# Reading a Minibinder's Interface with FlhD

The starting design is a 73-residue minibinder that lays its helices 1 and 4 against FlhD, a flagellar transcriptional regulator from Betaproteobacteria.

Target sequence: MQANELTMEIKELNLTYLMLAQQMVRADKDMAIFRLGISKDIAEILGVLTPGQILKLSNSNMMLCRIRFDDSLVLGMLANYGKEKTMVQSHAAILLAGQPVEEIS

Starting design: SALEALKAYVRETLDYFVDDPDIVQLIYDMFFNGNIEDEATVHKIADPLGEYGGKEDGLLFVRAFKRLYHMAQ

In silico complex, binder last:
């Protein structure tokens, strides 16, 4: 894919994402916050953007949306899921064991 | 329904950029009643829509609407 075609694809995805997000927020803000993984403040802003503002925001060579689960441990587990059954169990145990030890310290 | 919500959203967007309601209705009808899988149709829709941001912006909108249309099926 040529560099200018990639830029057009990114702009199309940004525009589609913003339009979809706005429709979701307007239909059911709490569901949109949950499904999009955005804050309440962002959802409220998205809901009131004009089409012109959406167009200006979409006009970028960078994706506006990002992978919701951008933790390399979590993504690594998914990439290896079908290949290493014992790896999945180990990571699930780590996730279930959690957070809390450093909070005590 | 998802399709009715999209139709309203497309109309809102068109009304923002296009001052002539007859042109809005024409674009709306070409999109929802025409063959949007045909690139010639896509360009016919995009031309009047692009007057405010250039032809590239018109194509962006039509292709974004098309993606949203496929998601609403």
């Amino acid at each position: 894919m040529q560099a200018n075609e990639l830029t057009m694809e990114i702009k199309e995805l940004n525009l589609t994402y913003l339009m979809l997000a706005q429709q979701m927020v307007r239909a059911d803000k709490d569901m949109a916050i949950f499904r999009l993984g955005i804050s309440k403040d962002i959802a409220e802003i998205l809901g009131v953007l004009t089409p012109g503002q959406i167009l200006k925001l979409s006009n970028s060579n960078m994706m506006l949306c990002r992978i919701r689960f951008d933790d390399s441990l979590v993504l690594g587990m998914l990439a290896n899921y079908g290949k290493e059954k014992t790896m999945v169990q180990s990571h699930a145990a780590i996730l279930l064991a959690g957070q809390p030890v450093e909070e005590i310290s | 329904s998802a399709l009715e919500a999209l139709k309203a959203y497309v109309r809102e967007t068109l009304d923002y950029f296009v001052d002539d309601p007859d042109i809005v209705q024409l674009i709306y009808d070409m999109f929802f009643n025409g063959n949007i899988e045909d690139e010639a149709t896509v360009h016919k829709i995009a031309d009047p829509l692009g007057e405010y941001g250039g032809k590239e912006d018109g194509l962006l909108f039509v292709r974004a609407f098309k993606r949203l249309y496929h998601m609403a099926q």

On binder helix 4, L60, F61, A64, F65 and L68 follow a helical stretch of the target from M8 to L20, while R63 and R67 form salt bridges with target E12. On binder helix 1, Y9 meets target M19, Q22 and Q23, and the binder's own E12 pairs with target R26. Further along, binder Y16 and F17 cover target T50, P51, G52 and L55.

Every structure and every shift in binding described here is computed, and none has been checked by experiment. Each trial makes one substitution in the template, meaning the best design so far.

## 1. F65Y

Is F65Y a gain, a loss or neutral for binding? A predicted loss. Binder F65, on helix 4, rests against target M19, whereas the tyrosine variant cannot be placed reliably on the target. The added hydroxyl may be costly to bury beside a methionine, and the template keeps F65.

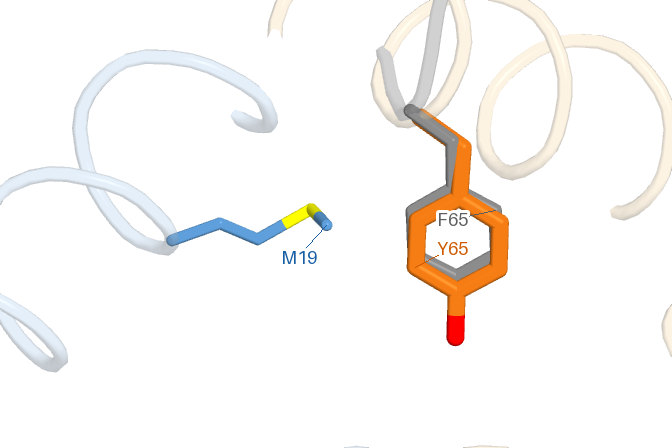
F65Y beside target M19, with the old side chain in gray, the new one in orange and target residues in blue. In every panel, a dashed line is a polar contact in that particular model; the discussion ignores those that don't recur across predictions.

## 2. A64T

Does A64T make this a better binder? No, it is predicted to be about the same. Threonine, like alanine, sits on helix 4 against target L15 and T16. Nearby, binder R67 gains a hydrogen bond to target T16, while binder L68 loses target L20. The site seems to tolerate a little more bulk without rewarding it, so A64 stays.

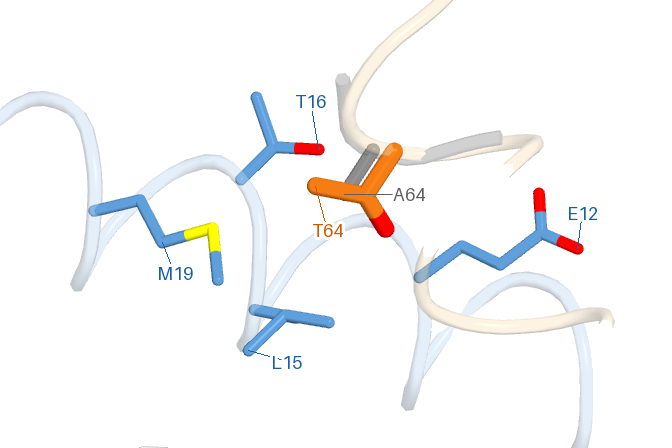
A64T with target E12, L15, T16 and M19.

## 3. T13F

Does the T13F variant hold onto the target as well as before? Yes, about as well, by prediction. On binder helix 1, T13 only grazes target P51, while phenylalanine settles against target M19, P51 and I54. These contacts do not explain why the extra packing brings no benefit. The template is unchanged.

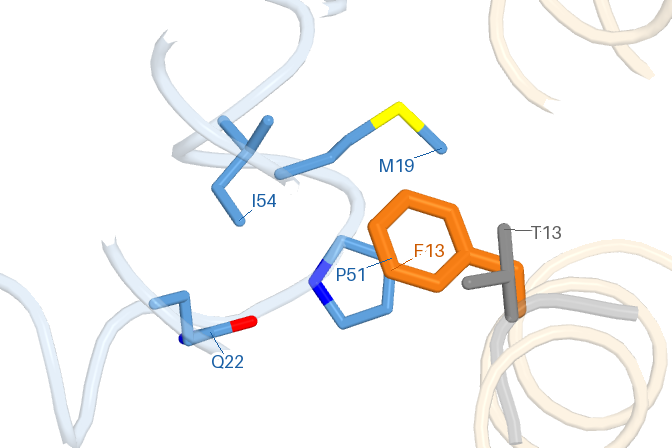
T13F with target M19, Q22, P51 and I54.

## 4. L68V

Is the L68V variant predicted to bind more strongly? No, it appears to bind more weakly. Binder L68, on helix 4, spans target T16, M19 and L20, and with valine no dependable binding arrangement emerges. The shorter side chain probably cannot reach across this largely nonpolar patch, so leucine remains.

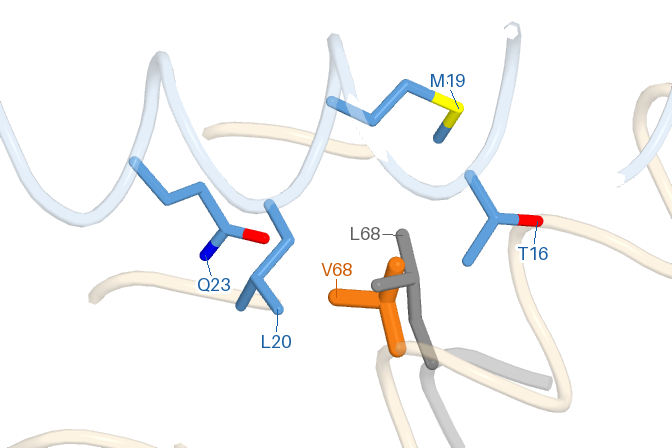
L68V with target T16, M19, L20 and Q23.

## 5. L60M

Does L60M help or hurt? Neither, as modelled. Binder L60, on helix 4, lies against target M8, K11 and E12. Methionine keeps target M8 and K11 and trades E12 for L15. One nonpolar side chain apparently stands in for another of similar size, and the template retains L60.

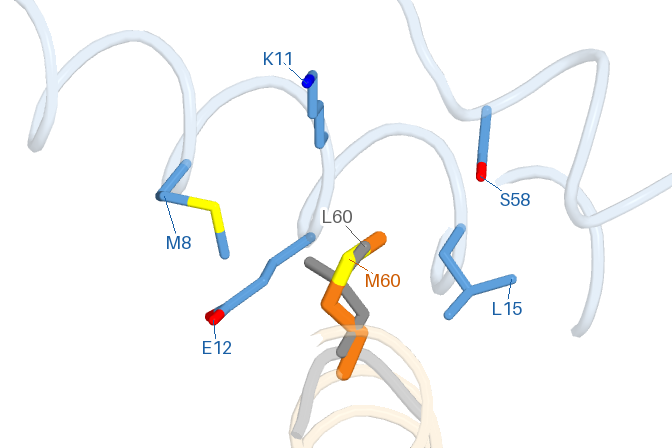
L60M with target M8, K11, E12, L15 and S58.

## 6. Y9Q

Should we call Y9Q a gain, a loss or neutral? A large predicted gain. On binder helix 1, Y9 leans on target M19, Q22 and Q23 and hydrogen-bonds to Q22. Glutamine keeps that bond, still lies against M19 and Q23, and adds hydrogen bonds to Q23 and the backbone of M19.

Its neighbors engage too: binder A5 meets target Q23, and binder E12 and T13 meet target P51. A slim amide that both donates and accepts hydrogen bonds seems to suit this polar patch, and may let the helix sit closer. Y9Q enters the template.

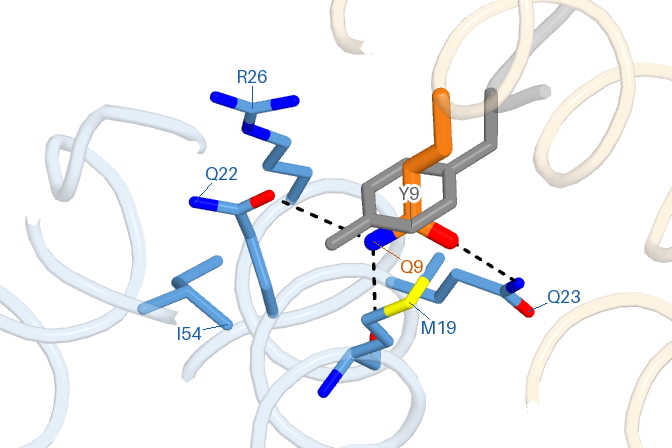
Y9Q with target M19, Q22, Q23, R26 and I54.

## 7. F61V

Does F61V make the template a better binder? Yes, it is predicted to. Binder F61, on helix 4, presses on target L15 and L55, whereas valine only brushes L15, M19 and L55. Meanwhile, binder F17 gains contact with target G52. Perhaps the ring crowds the interface, and a smaller residue lets its neighbors settle. F61V is carried forward with Y9Q.

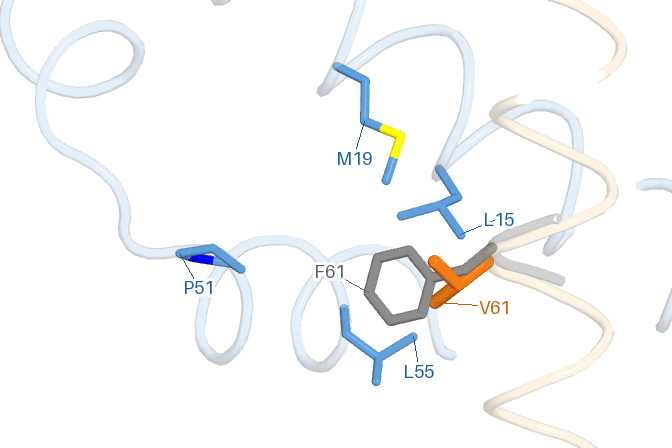
F61V with target L15, M19, P51 and L55.

## 8. L60I

With L60I, does the binder hold on as well as before? No, its predicted hold is far weaker. Isoleucine keeps target K11 and E12 but loses M8. Although binder R67 gains a salt bridge to target E9, helix 1 suffers: binder Y16 loses target T50, and binder F17 loses target P51 and G52. Isoleucine branches next to the backbone, unlike leucine or methionine, which may shift how the whole binder sits. L60 stays.

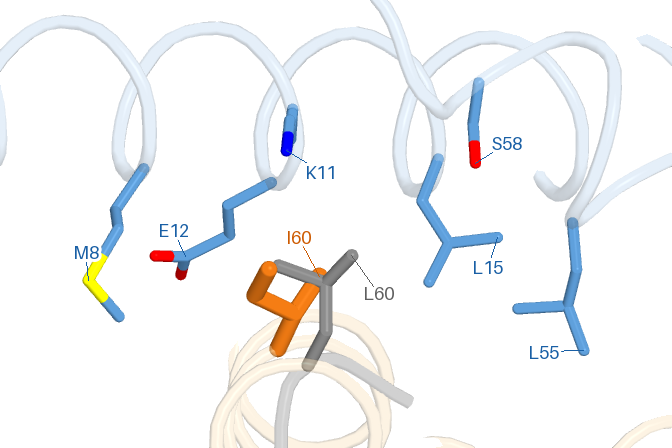
L60I with target M8, K11, E12, L15, L55 and S58.

## 9. Q9K

Is Q9K expected to strengthen binding? No, it appears to weaken it greatly. In the current template, binder Q9 hydrogen-bonds to target Q23 and the M19 backbone. Lysine still lies against both residues but bonds to target Q22 instead, and it brings a positive charge close to target R26. The lost bonds and the repulsion probably both contribute, so Q9 is kept.

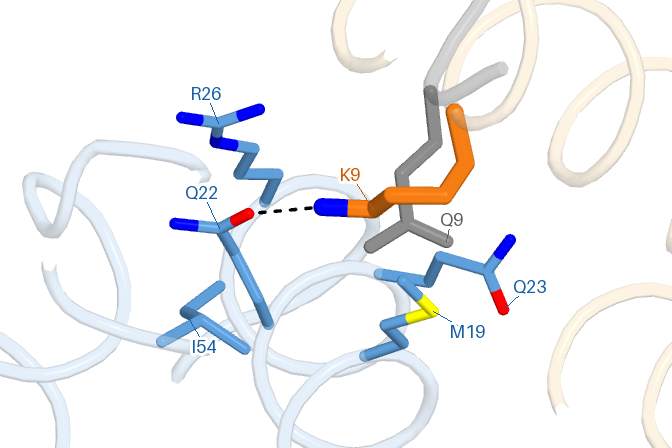
Q9K with target M19, Q22, Q23, R26 and I54.

## 10. Y16L

Does Y16L help or hurt? It hurts predicted binding badly. Binder Y16, on helix 1, covers target T50, P51 and G52, where a loop runs into a helix. Leucine merely skims target P51, G52 and L55. Binder T13 and F17 also lose their packing against target P51, and F17 loses target G52. A broad ring likely fits this proline and glycine surface better than a branched chain. The template keeps Y16.

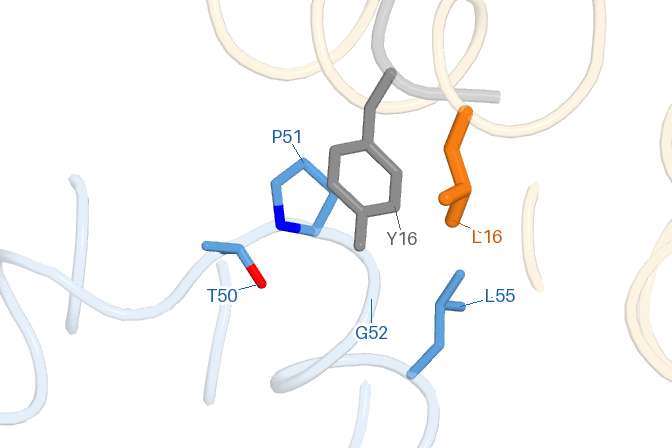
Y16L with target T50, P51, G52 and L55.

## 11. F17S

Does F17S count as a gain, a loss or neutral? A large computed loss. Binder F17, on helix 1, sits against target P51, G52 and L55, and the serine variant yields no trustworthy placement. A small polar side chain presumably leaves this nonpolar patch uncovered. The substitution is dropped.

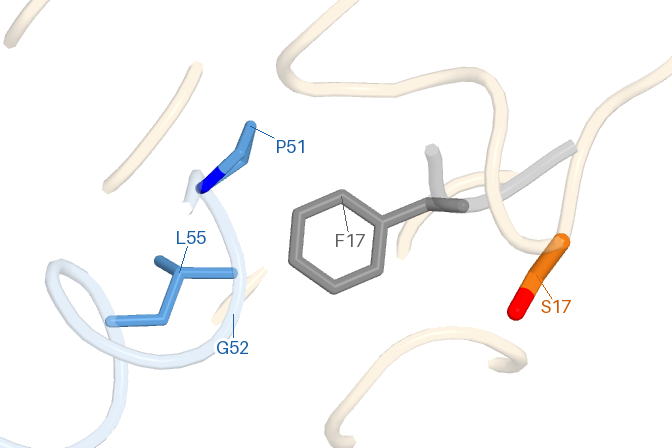
F17S with target P51, G52 and L55.

## 12. F17Y

Does F17Y make a better binder? No, the prediction is a worse one. Tyrosine retains the ring, yet only glances off target P51, G52 and L55, where phenylalanine fits closely. Its hydroxyl may need room or a polar partner that the site does not offer. Together with the serine result, this suggests a preference for a large, fully nonpolar side chain, and binder F17 remains.

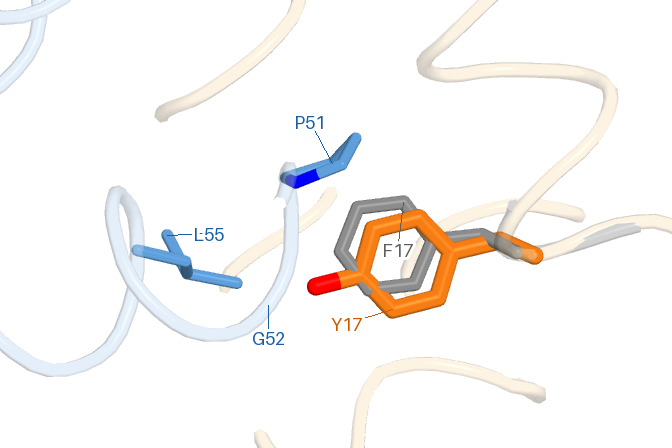
F17Y with target P51, G52 and L55.

## 13. L6K

Does the L6K variant keep as good a hold on the target? No, it is modelled to hold on far less well. Binder L6, on helix 1, hardly reaches target Q23, yet the lysine variant has no reliable bound arrangement. So faint a contact does not explain the loss, though leucine may support the binder's own fold. L6 is retained.

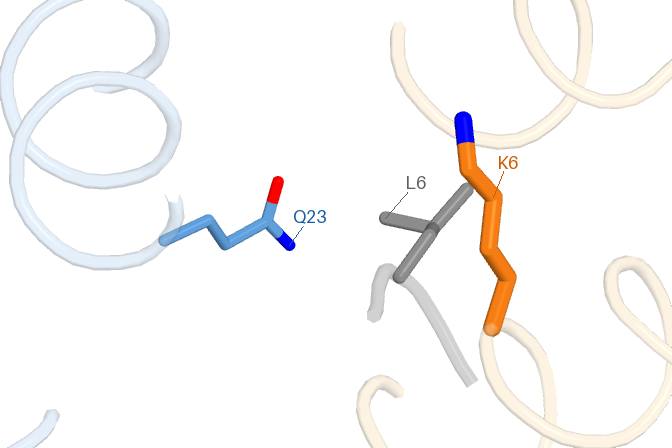
L6K with target Q23.

## 14. A5Y

Is the A5Y variant predicted to bind more tightly? No, it appears to bind more weakly. Binder A5, early in helix 1, touches target Q23, and tyrosine extends that contact to R26 and A27. The added contacts do not account for the decline, although the ring might disturb the polar pairings nearby. Alanine stays.

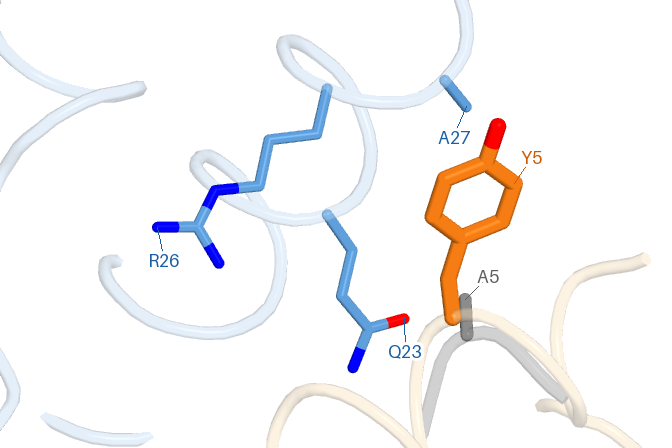
A5Y with target Q23, R26 and A27.

## 15. Y52T

Does Y52T help or hurt? Neither, according to the prediction. This position lies on binder helix 3, and neither tyrosine nor threonine makes lasting contact with the target, which probably explains the indifference. The template keeps Y52.

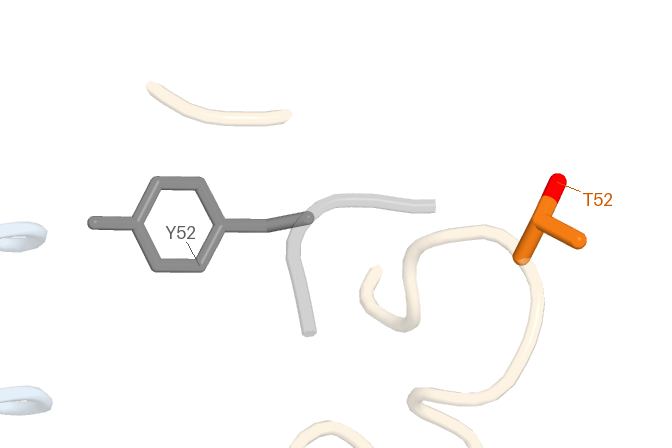
Y52T, with the old binder laid onto the new pose and no target residue near enough to draw.

## 16. L60N

Is L60N a gain, a loss or neutral? A loss in predicted binding. Where binder L60 fits against target M8, K11 and E12, asparagine makes only light contact with K11, E12 and L15. Leucine and methionine both reach target M8, while isoleucine and asparagine do not, so nonpolar reach toward that residue seems to matter. Leucine keeps its place.

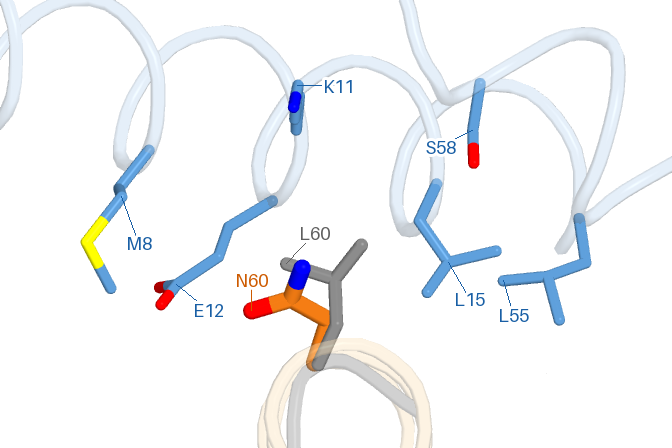
L60N with target M8, K11, E12, L15, L55 and S58.

## 17. E56I

Does E56I make this a better binder? No, a far worse one, as computed. Binder E56, on helix 4, just grazes target M8, whereas isoleucine lies against target L55 and N59. Elsewhere, binder A5, T13 and D57 lose their contacts with target Q23, P51 and L55, respectively. The new nonpolar side chain may draw the binder into a poorer position, and E56 stays.

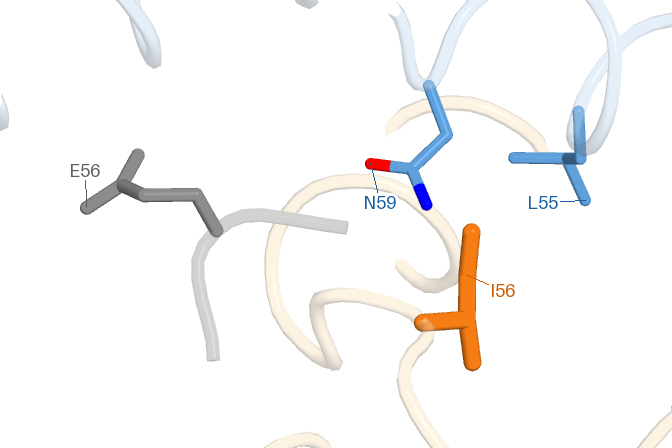
E56I with target L55 and N59, the old binder laid onto the new pose.

## 18. Q9E

Does the Q9E variant hold on as well as the template? No, its predicted hold is much weaker. Glutamate preserves the packing against target M19 and Q23 and the hydrogen bond to Q23, but loses the bond to the M19 backbone. It has glutamine's shape, yet is charged and cannot donate a hydrogen bond to a backbone carbonyl. Tyrosine and lysine also miss that bond, which suggests it is central to glutamine's advantage. Q9 remains in the template.

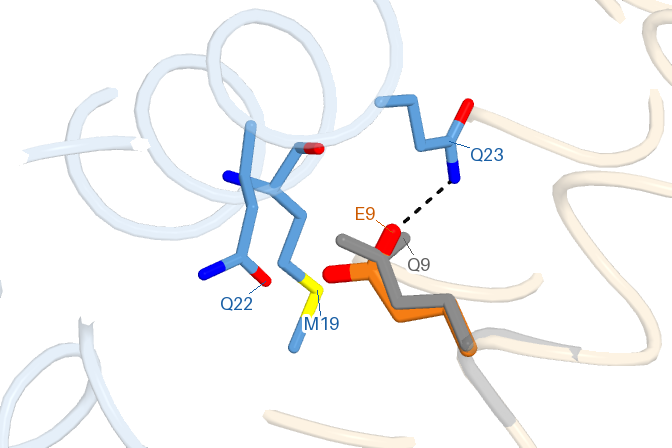
Q9E with target M19, Q22 and Q23.

## 19. G53I

Is the G53I variant predicted to bind more strongly? Yes, it appears to. Binder G53, on helix 3, has no persistent contact with the target. Isoleucine lightly touches target L55, and binder R67 gains a salt bridge with target E9. The direct contact is slight, so the benefit may come partly from steadying the binder's helices or adjusting how they sit. G53I joins the template.

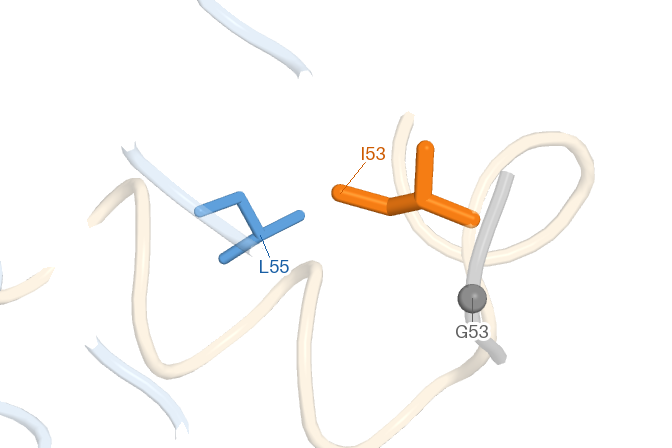
G53I with target L55.

## What FlhD asks of a binder

The best design overall carries Y9Q, G53I and F61V, and it is predicted to bind far better than the starting design.

Final design: SALEALKAQVRETLDYFVDDPDIVQLIYDMFFNGNIEDEATVHKIADPLGEYIGKEDGLLVVRAFKRLYHMAQ

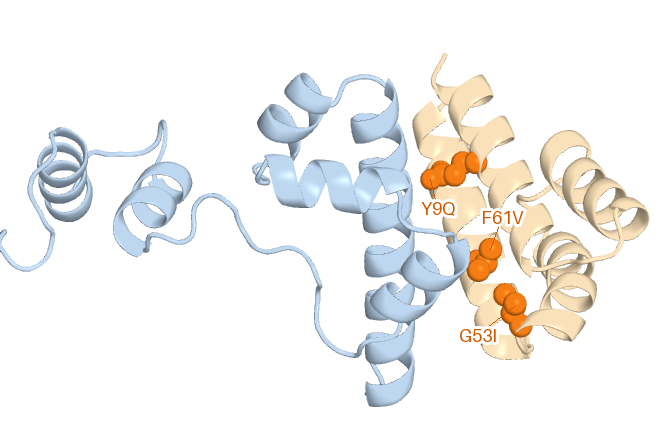
The whole final complex, with the target in pale blue, the binder in pale orange and the side chains that differ from the start as orange spheres.

On binder helix 1, the predictions favor a neutral amide at position 9, where glutamine bonds to target Q23 and the M19 backbone. They favor aromatic rings at binder positions 16 and 17 over the target's P51 and G52, with no hydroxyl at 17. Alanine is preferred to tyrosine at binder position 5, and leucine to lysine at 6.

On binder helix 4, they favor nonpolar side chains sized to each site: leucine or methionine at 60 toward target M8, a compact valine at 61 and a small residue at 64 by target L15, phenylalanine at 65 on target M19, and leucine at 68 across target T16, M19 and L20. Isoleucine is favored over glycine at position 53 on binder helix 3. Modelled salt bridges border this surface, joining binder E12 to target R26, binder E56 to target K11, and binder R67 to target E9 and E12.

In the binder, the predictions argue against a charge or a bulky ring at 9, added polarity at 17, 60 or 65, branching next to the backbone at 60 or 68, and isoleucine at 56. They also give no automatic reward for touching more of the target, and tend to favor side chains that let both binder helices sit well at once.